Designing a minibinder against ribosomal protein bL21

The target is bL21, a protein of the bacterial large ribosomal subunit: MFAVIRTGGKQYRVAKDDVIVVEKLAGKEGSAVTFKDVVMSGDGSAVKVGKDLAGLTVTGKLVKTEKGDKVVVFKKRRRNTYRRRRGHRQEESHVQITAIGGQK

The starting binder has 76 residues: GPPEEGPLSAAEQRAIIRAGEELLRRYEFPDPRKARRMERLIRRYRRNGTLSPEDMDAFIFILADLVEEAERRARQ

Backbone model:
């Protein structure tokens, strides 16, 4: 059984026990996460979309939230360390999917 | 990084492909690019009996976008 969720402007295909990495979510490590924006689900030979989803949700556990890898500009080679760090690390949440089709 | 994805069963792939075929049969989309790409993936599936994991993910995400577009238009 799988679902497609939309969060942070992106789509993820998920199944139970998958770990996905999404834009930072609120909450403490270990807390439950519910994804209500579900656009598709599939169970064996049956696929549900649109209104056939009947308010289906996807639940998970927030495993951790951390900054992604820092983009370290290699250069530095000058005293203007360059404009080396224009970006910053984006915070990302790791969520383990615990159920598809839980109650709201 | 992307989620770890297990392989879809043959039955799951077939069900997803059927949903795409049904959608394309029922609707014409003003911008045909996604619909045409989905049609090409359907033909590849029919020819090969399966799609690669990458192609299957692309199919699924195109299907989700097109379903959302079709439902939005139905509400007008």
């Amino acid at each position: 059984m799988f679902a497609v969720i939309r969060t942070g402007g992106k789509q993820y295909r998920v199944a139970k026990d998958d770990v996905i990495v999404v834009e930072k979510l609120a909450g403490k490590e270990g807390s439950a996460v519910t994804f209500k924006d579900v656009v598709m689900s599939g169970d064996g030979s049956a696929v549900k979309v649109g209104k056939d989803l009947a308010g289906l949700t996807v639940t998970g556990k927030l495993v951790k939230t951390e900054k992604g890898d820092k983009v370290v500009v290699f250069k530095k080679r000058r005293r203007n360390t360059y404009r080396r760090r224009r970006g910053h690390r984006q915070e990302e949440s790791h969520v383990q999917i615990t159920a598809i089709g839980g109650q709201k | 990084g992307p989620p770890e994805e297990g392989p879809l069963s043959a039955a799951e792939q077939r069900a997803i492909i059927r949903a795409g075929e049904e959608l394309l049969r029922r609707y014409e989309f003003p911008d045909p690019r996604k619909a045409r790409r989905m049609e090409r993936l359907i033909r590849r599936y029919r020819r090969n009996g399966t799609l690669s994991p990458e192609d299957m993910d692309a199919f699924i995400f195109i299907l989700a976008d097109l379903v959302e577009e079709a439902e939005r238009r139905a509400r007008q």

The target's strands offer nonpolar F2, V4, V39, M40, V47 and V49 alongside the more polar R6, Q11, Y12 and R13, and its loops add D37, G44, S45 and G50. The binder meets this site mainly through helices 1 and 3. All structures and changes in binding described here come from computation, not experiment. Each candidate carries mutations to the parent sequence, the best binder so far, and is compared with it.

What happens with G to P at position 1 and I to L at position 62? Neither old residue keeps contact with the target. The candidate is about level by the score, and the parent sequence stays. The replacements also make no lasting contact, which probably explains the tie.

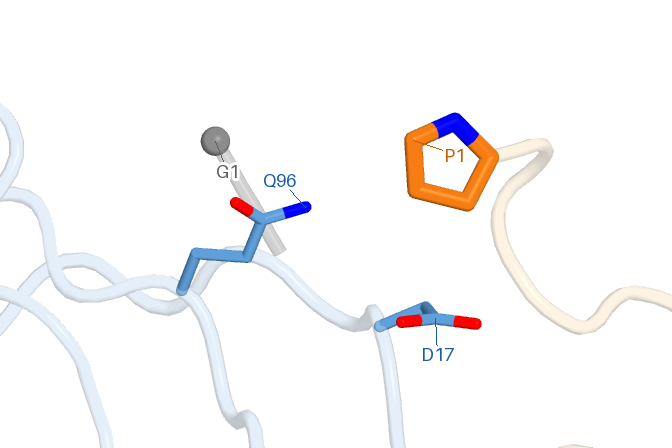
G to P at position 1, with the old binder overlaid on the new pose, shows the old residue in gray, the new in orange, and target D17 and Q96 in blue. Here and below, any dashes link polar atoms that lie close in one sampled model; the discussion ignores those that don't recur across predictions.

How about E to R at position 12 and D to L at position 57? Binder E12 rests against target G44, and binder D57 forms a salt bridge with target R13. This pair is inferior by the score and has no reliable predicted placement. Removing two acids and adding an arginine may suit an arginine-bearing site poorly.

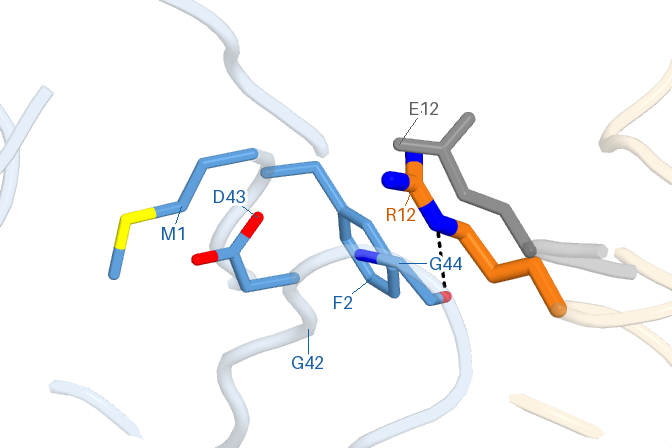
E to R at position 12 is shown with target F2, D43 and G44.

What follows from G to W at position 1 and I to K at position 60? Binder G1 is free of the target, while I60 in helix 3 touches target M40. By the score the result is inferior, and its binding arrangement is uncertain. A charged lysine beside nonpolar methionine is a plausible cause.

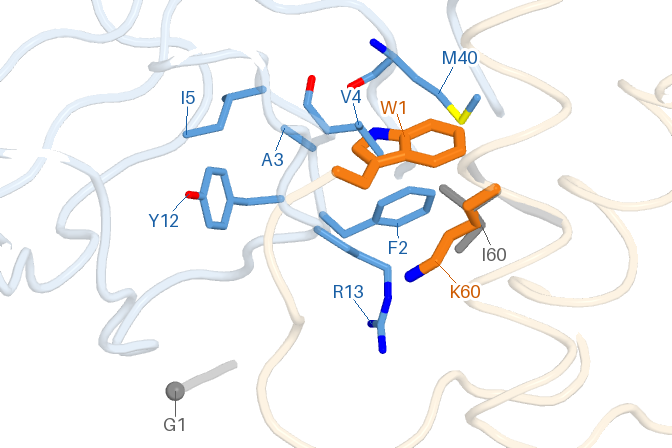
G to W at position 1 and I to K at position 60 are overlaid on the earlier pose, with target F2, V4, R13 and M40.

What about I to V at position 16 with L to R at position 63? The old residues contact target F2 and M40, respectively. The candidate is inferior by the score and cannot be placed with confidence. Bringing a charge toward target M40 seems more disruptive than trimming a methyl group, though this pair cannot separate the two.

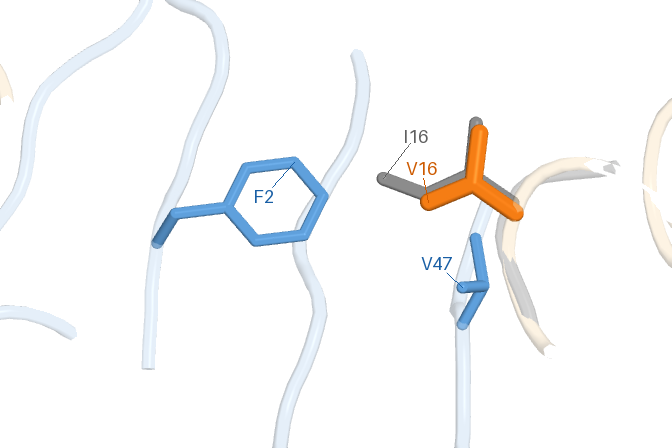
I to V at position 16 is overlaid on the earlier pose beside target F2 and V47.

What does A to V at both positions 11 and 70 do? Binder A11 grazes target G44 and S45, and binder A70 has no regular partner. The two sequences are roughly equal by the score, so neither mutation is kept. Binder V11 settles against target S45, apparently to little effect, and binder V70 remains unengaged.

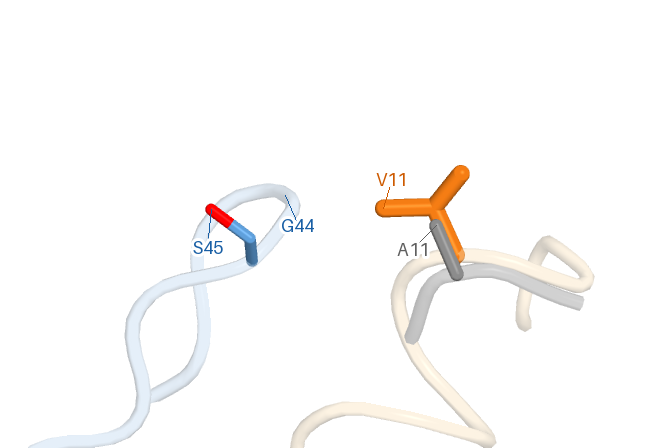
A to V at position 11 appears with target G44 and S45.

How does the binder fare with I to Y at position 60 and E to V at position 71? Its I60 meets target M40, while its E71 touches target G50 and hydrogen bonds to the backbone of target K51. It is inferior by the score, with no dependable pose. Tyrosine may be too bulky, or valine too short.

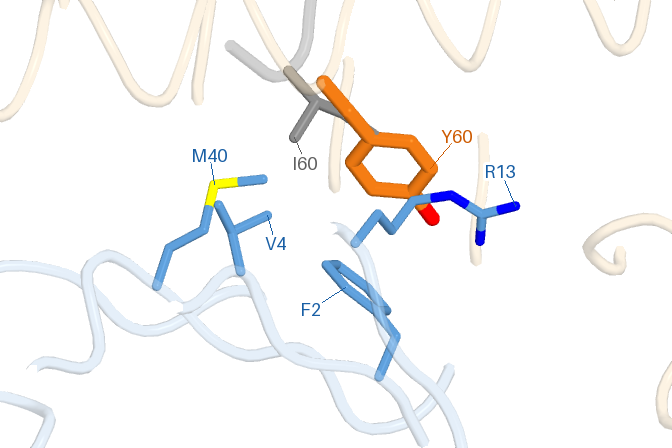
I to Y at position 60 appears with target F2, V4, R13 and M40.

What comes of E to Y at position 4, I to Y at position 16 and E to L at position 71? Binder E4 has no stable partner, binder I16 meets target F2, and binder E71 reaches target G50 and K51. The trio proves inferior by the score. Its placement is unresolved, so crowding of target F2 by tyrosine is only one possibility.

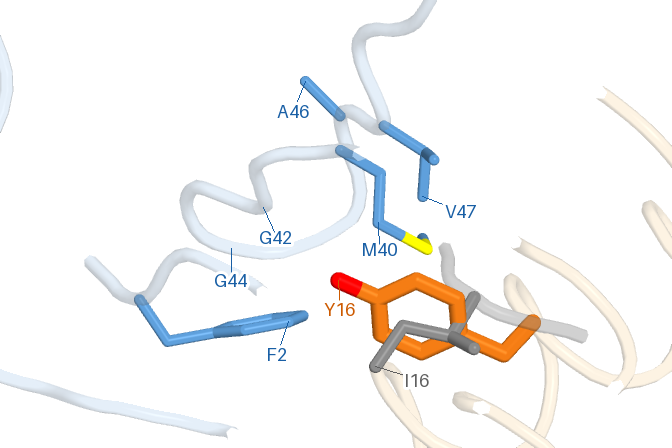
I to Y at position 16 is drawn among target F2, M40 and V47.

And G to W at position 1 with E to Y at position 5? Of these loop residues, only E5 brushes the target, at R13. The candidate is comparable by the score and is not adopted. Binder Y5 lies against target R13 and the binder's G6 gains a backbone hydrogen bond to it, without evident benefit. Binder W1 stays out of contact, and its tolerance here points to lysine 60 as the earlier problem.

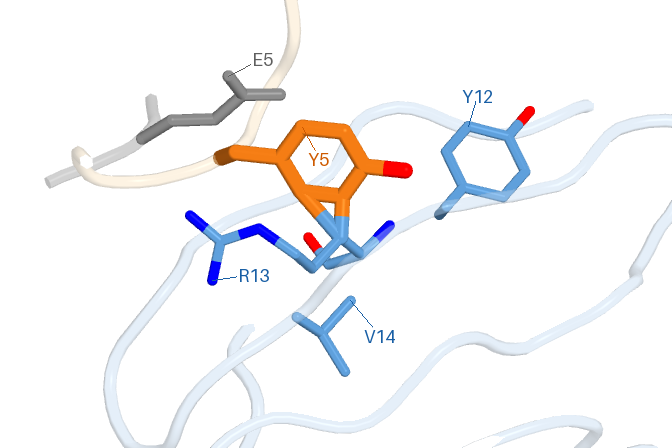
E to Y at position 5 is shown with target Y12, R13 and V14.

What is the effect of A to R at position 19, D to E at position 57 and I to H at position 60? In that order, the old residues skim target V47, pair with target R13 and touch target M40. This combination is inferior by the score and yields no trustworthy pose. Every replacement of binder I60 has accompanied a loss, suggesting an aliphatic preference, although none was tested alone.

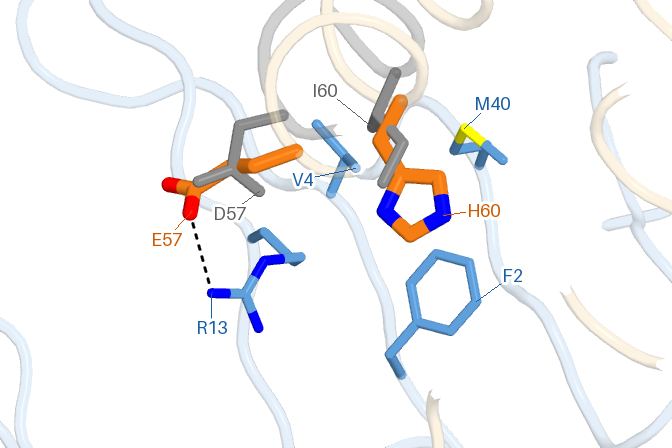
I to H at position 60 and D to E at position 57 are overlaid on the earlier pose, with target F2, V4, R13 and M40.

What happens with G to R at position 6 and E to T at position 12? Binder G6 lightly contacts target R13, and binder E12 rests on target G44. Superior by the score, this candidate becomes the parent sequence. Binder R6 makes a backbone hydrogen bond to target R13 and a salt bridge with target D18. Binder T12 touches target F2 and hydrogen bonds to the target's G44 backbone, a setting that seems to suit threonine's methyl and hydroxyl groups. Either mutation could carry the gain.

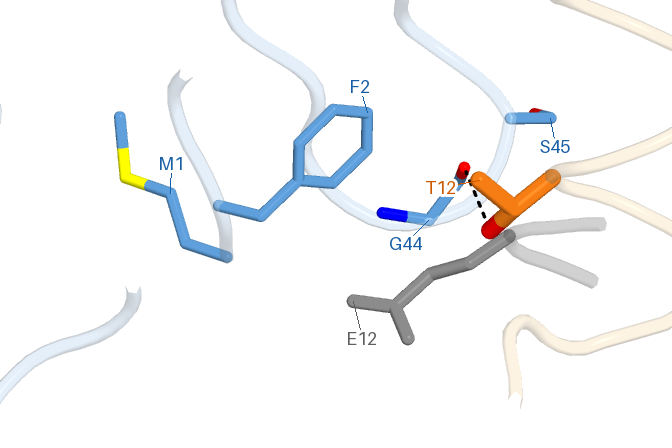
E to T at position 12 appears with target F2, G44 and S45.

How about R to N at position 6, A to V at position 11 and D to N at position 57? Binder R6 and D57 form salt bridges with target D18 and R13, respectively, and binder A11 grazes target S45. The result is superior by the score, and all three carry forward. Binder N6 only brushes target R13, binder V11 meets target S45, and binder N57 hydrogen bonds to target R13. Binder F61 also regains contact with target Y12 and R13, so closer packing may outweigh the lost salt bridges.

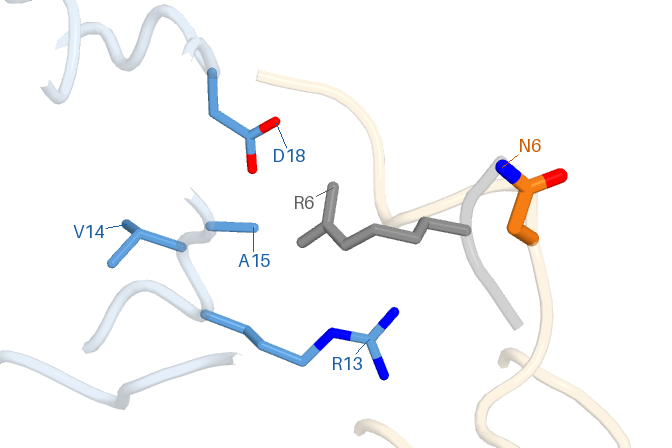
R to N at position 6 is drawn with target R13 and D18.

What does I to V at position 16 do alone? Binder I16 now touches target F2 and V47. By the score valine is superior, and it is kept. It retains only the target F2 contact, while binder E68 gains one with target V39, perhaps because a smaller residue lets the helices settle. This implicates arginine 63 in the earlier pairing, although the parent sequence has since changed.

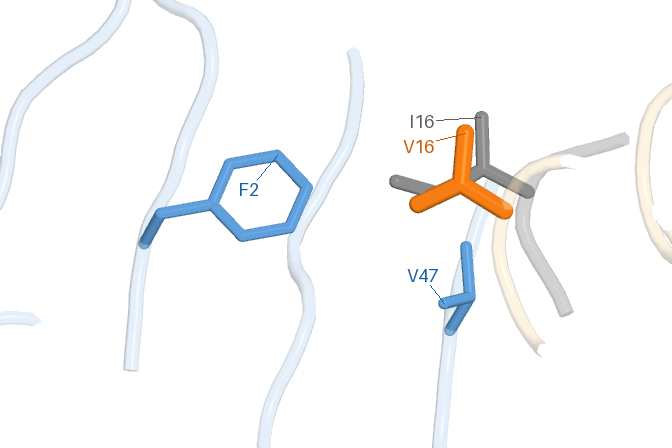
I to V at position 16 is shown beside target F2 and V47.

What follows from T to N at position 12 and E to T at position 71? Binder T12 engages target F2 and G44, and binder E71 now hydrogen bonds to the backbone of target G50. The candidate is far inferior by the score. Binder N12 keeps the hydrogen bond to target G44 but loses target F2, and binder T71 falls out of contact. Both losses probably matter.

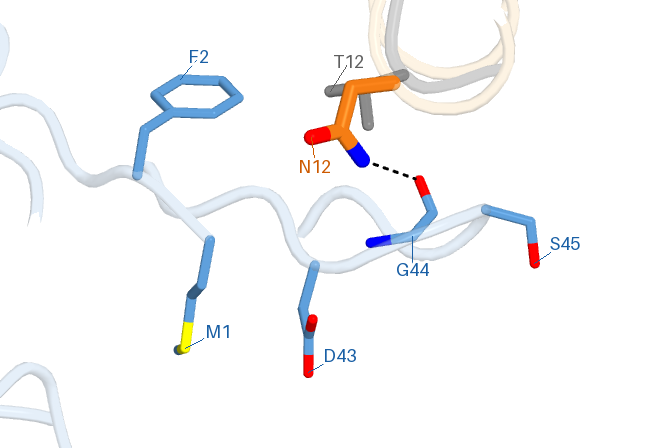
T to N at position 12 appears with target F2, G44 and S45.

What about A to E at position 15 with E to L at position 71? The old residues sit against target S45 and G50, respectively. By the score this pair is inferior by a wide margin. Binder E15 still meets target S45, but binder L71 scarcely reaches target G50. Despite new contacts elsewhere, binder V11, A64 and D65 lose their links to target S45, V39 and R6, suggesting an unfavorable shift of the interface.

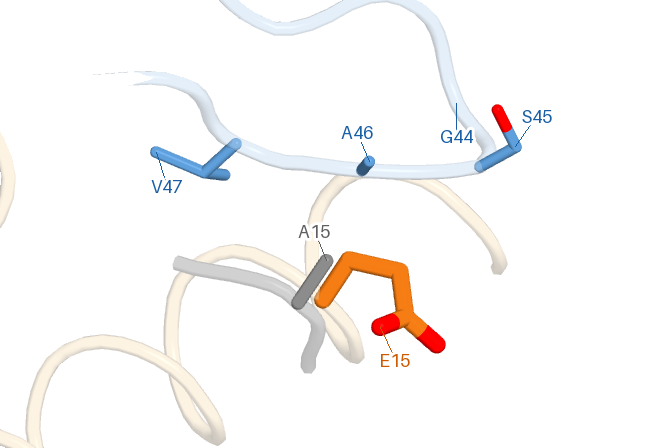
A to E at position 15 is drawn with target G44, S45 and V47.

How do L to F at position 63 and E to M at position 71 fare? Binder L63 touches target M40, and binder E71 holds the target's G50 backbone. Together they are superior by the score and enter the parent sequence. Binder F63 spans target M40 and V49, and binder M71 lies against target G50 without the hydrogen bond. Binder N6 and A19 also pick up target D18 and V47. Broader nonpolar coverage is a likely reason.

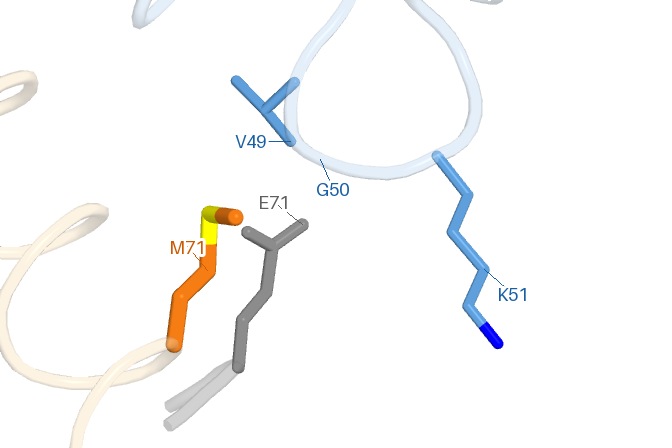
E to M at position 71 is shown with target V49, G50 and K51.

What comes of N to R at position 6 and F to L at position 61? Binder N6 hydrogen bonds to target R13 and D18, and binder F61 covers target Q11, Y12 and R13. The candidate is inferior by the score. Arginine restores the salt bridge with target D18, but leucine makes only glancing contacts. Since this arginine appeared in an earlier gain, the missing ring is the likelier cause.

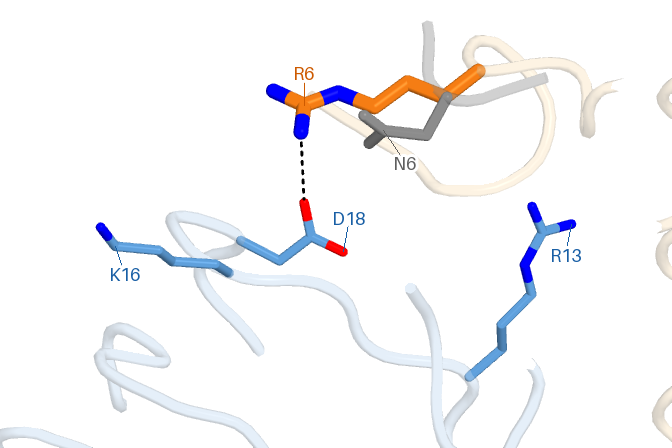
N to R at position 6 appears with target R13, K16 and D18.

And L to F at position 23 with D to S at position 65? Binder L23 has no consistent target contact, while binder D65 forms a salt bridge with target R6 and a hydrogen bond with target Q11. The pair is superior by the score and is retained. Binder F23 stays off the target, binder S65 just grazes target Q11, and binder V67 gains target V39. These contacts do not readily explain the gain.

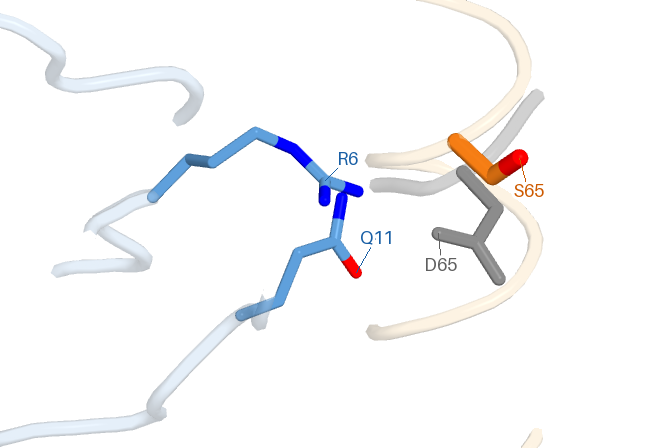
D to S at position 65 is drawn with target R6 and Q11.

What is the effect of V to I at position 11 and E to D at position 68? Binder V11 touches target S45, and binder E68 engages target R6, Q11 and V39, close to the like charge of target D37. By the score the candidate is inferior. Binder I11 keeps its partner, binder D68 keeps the salt bridge and hydrogen bond, and binder G1 and V16 add contacts. The shorter acid no longer lies along target R6, which may contribute.

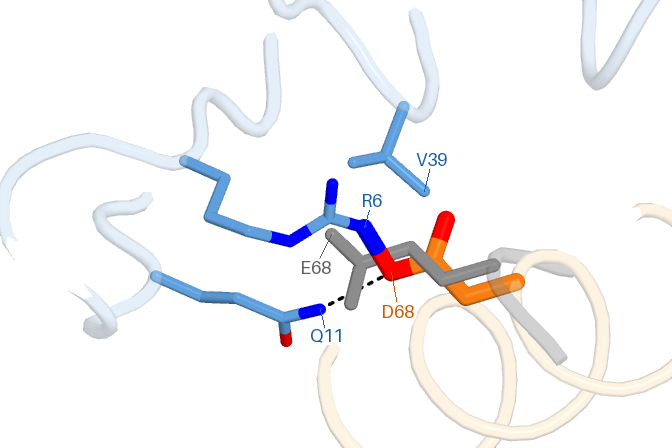
E to D at position 68 is shown with target R6, Q11 and V39.

The best design overall carries N6, V11, T12, V16, F23, N57, F63, S65 and M71. It is far superior to the start by the score, and its predicted interface is confident.

Its sequence is: GPPEENPLSAVTQRAVIRAGEEFLRRYEFPDPRKARRMERLIRRYRRNGTLSPEDMNAFIFIFASLVEEAMRRARQ

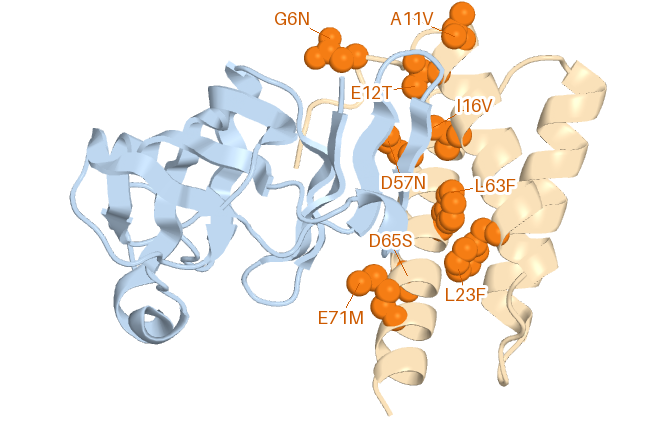
The whole complex shows the target in pale blue and the binder in pale orange, with side chains that differ from the start as orange spheres.

What does this target want from a binder? The predictions favor a largely nonpolar face on helix 3: an aromatic ring at position 61 over target V4, Q11, Y12 and R13, another at 63 over target M40 and V49, and isoleucine at 60, which ends up against target F2. Binder A64 and V67 cover target V39, and a long, flexible methionine at 71 reaches target G50. On helix 1 they favor compact residues, with threonine at 12 and valine at 16 against target F2, and valine at 11 and alanine at 15 beside target S45.

Among polar contacts, the predictions favor glutamate at 68 for target R6 and Q11, while neutral asparagine at 57 suffices for target R13. They argue against positive charge near target M40, tyrosine at 16 or 60, losing the ring at 61, shortening the acid at 68, and valine, threonine or leucine at 71, though each of these warnings comes from mutations made in combination.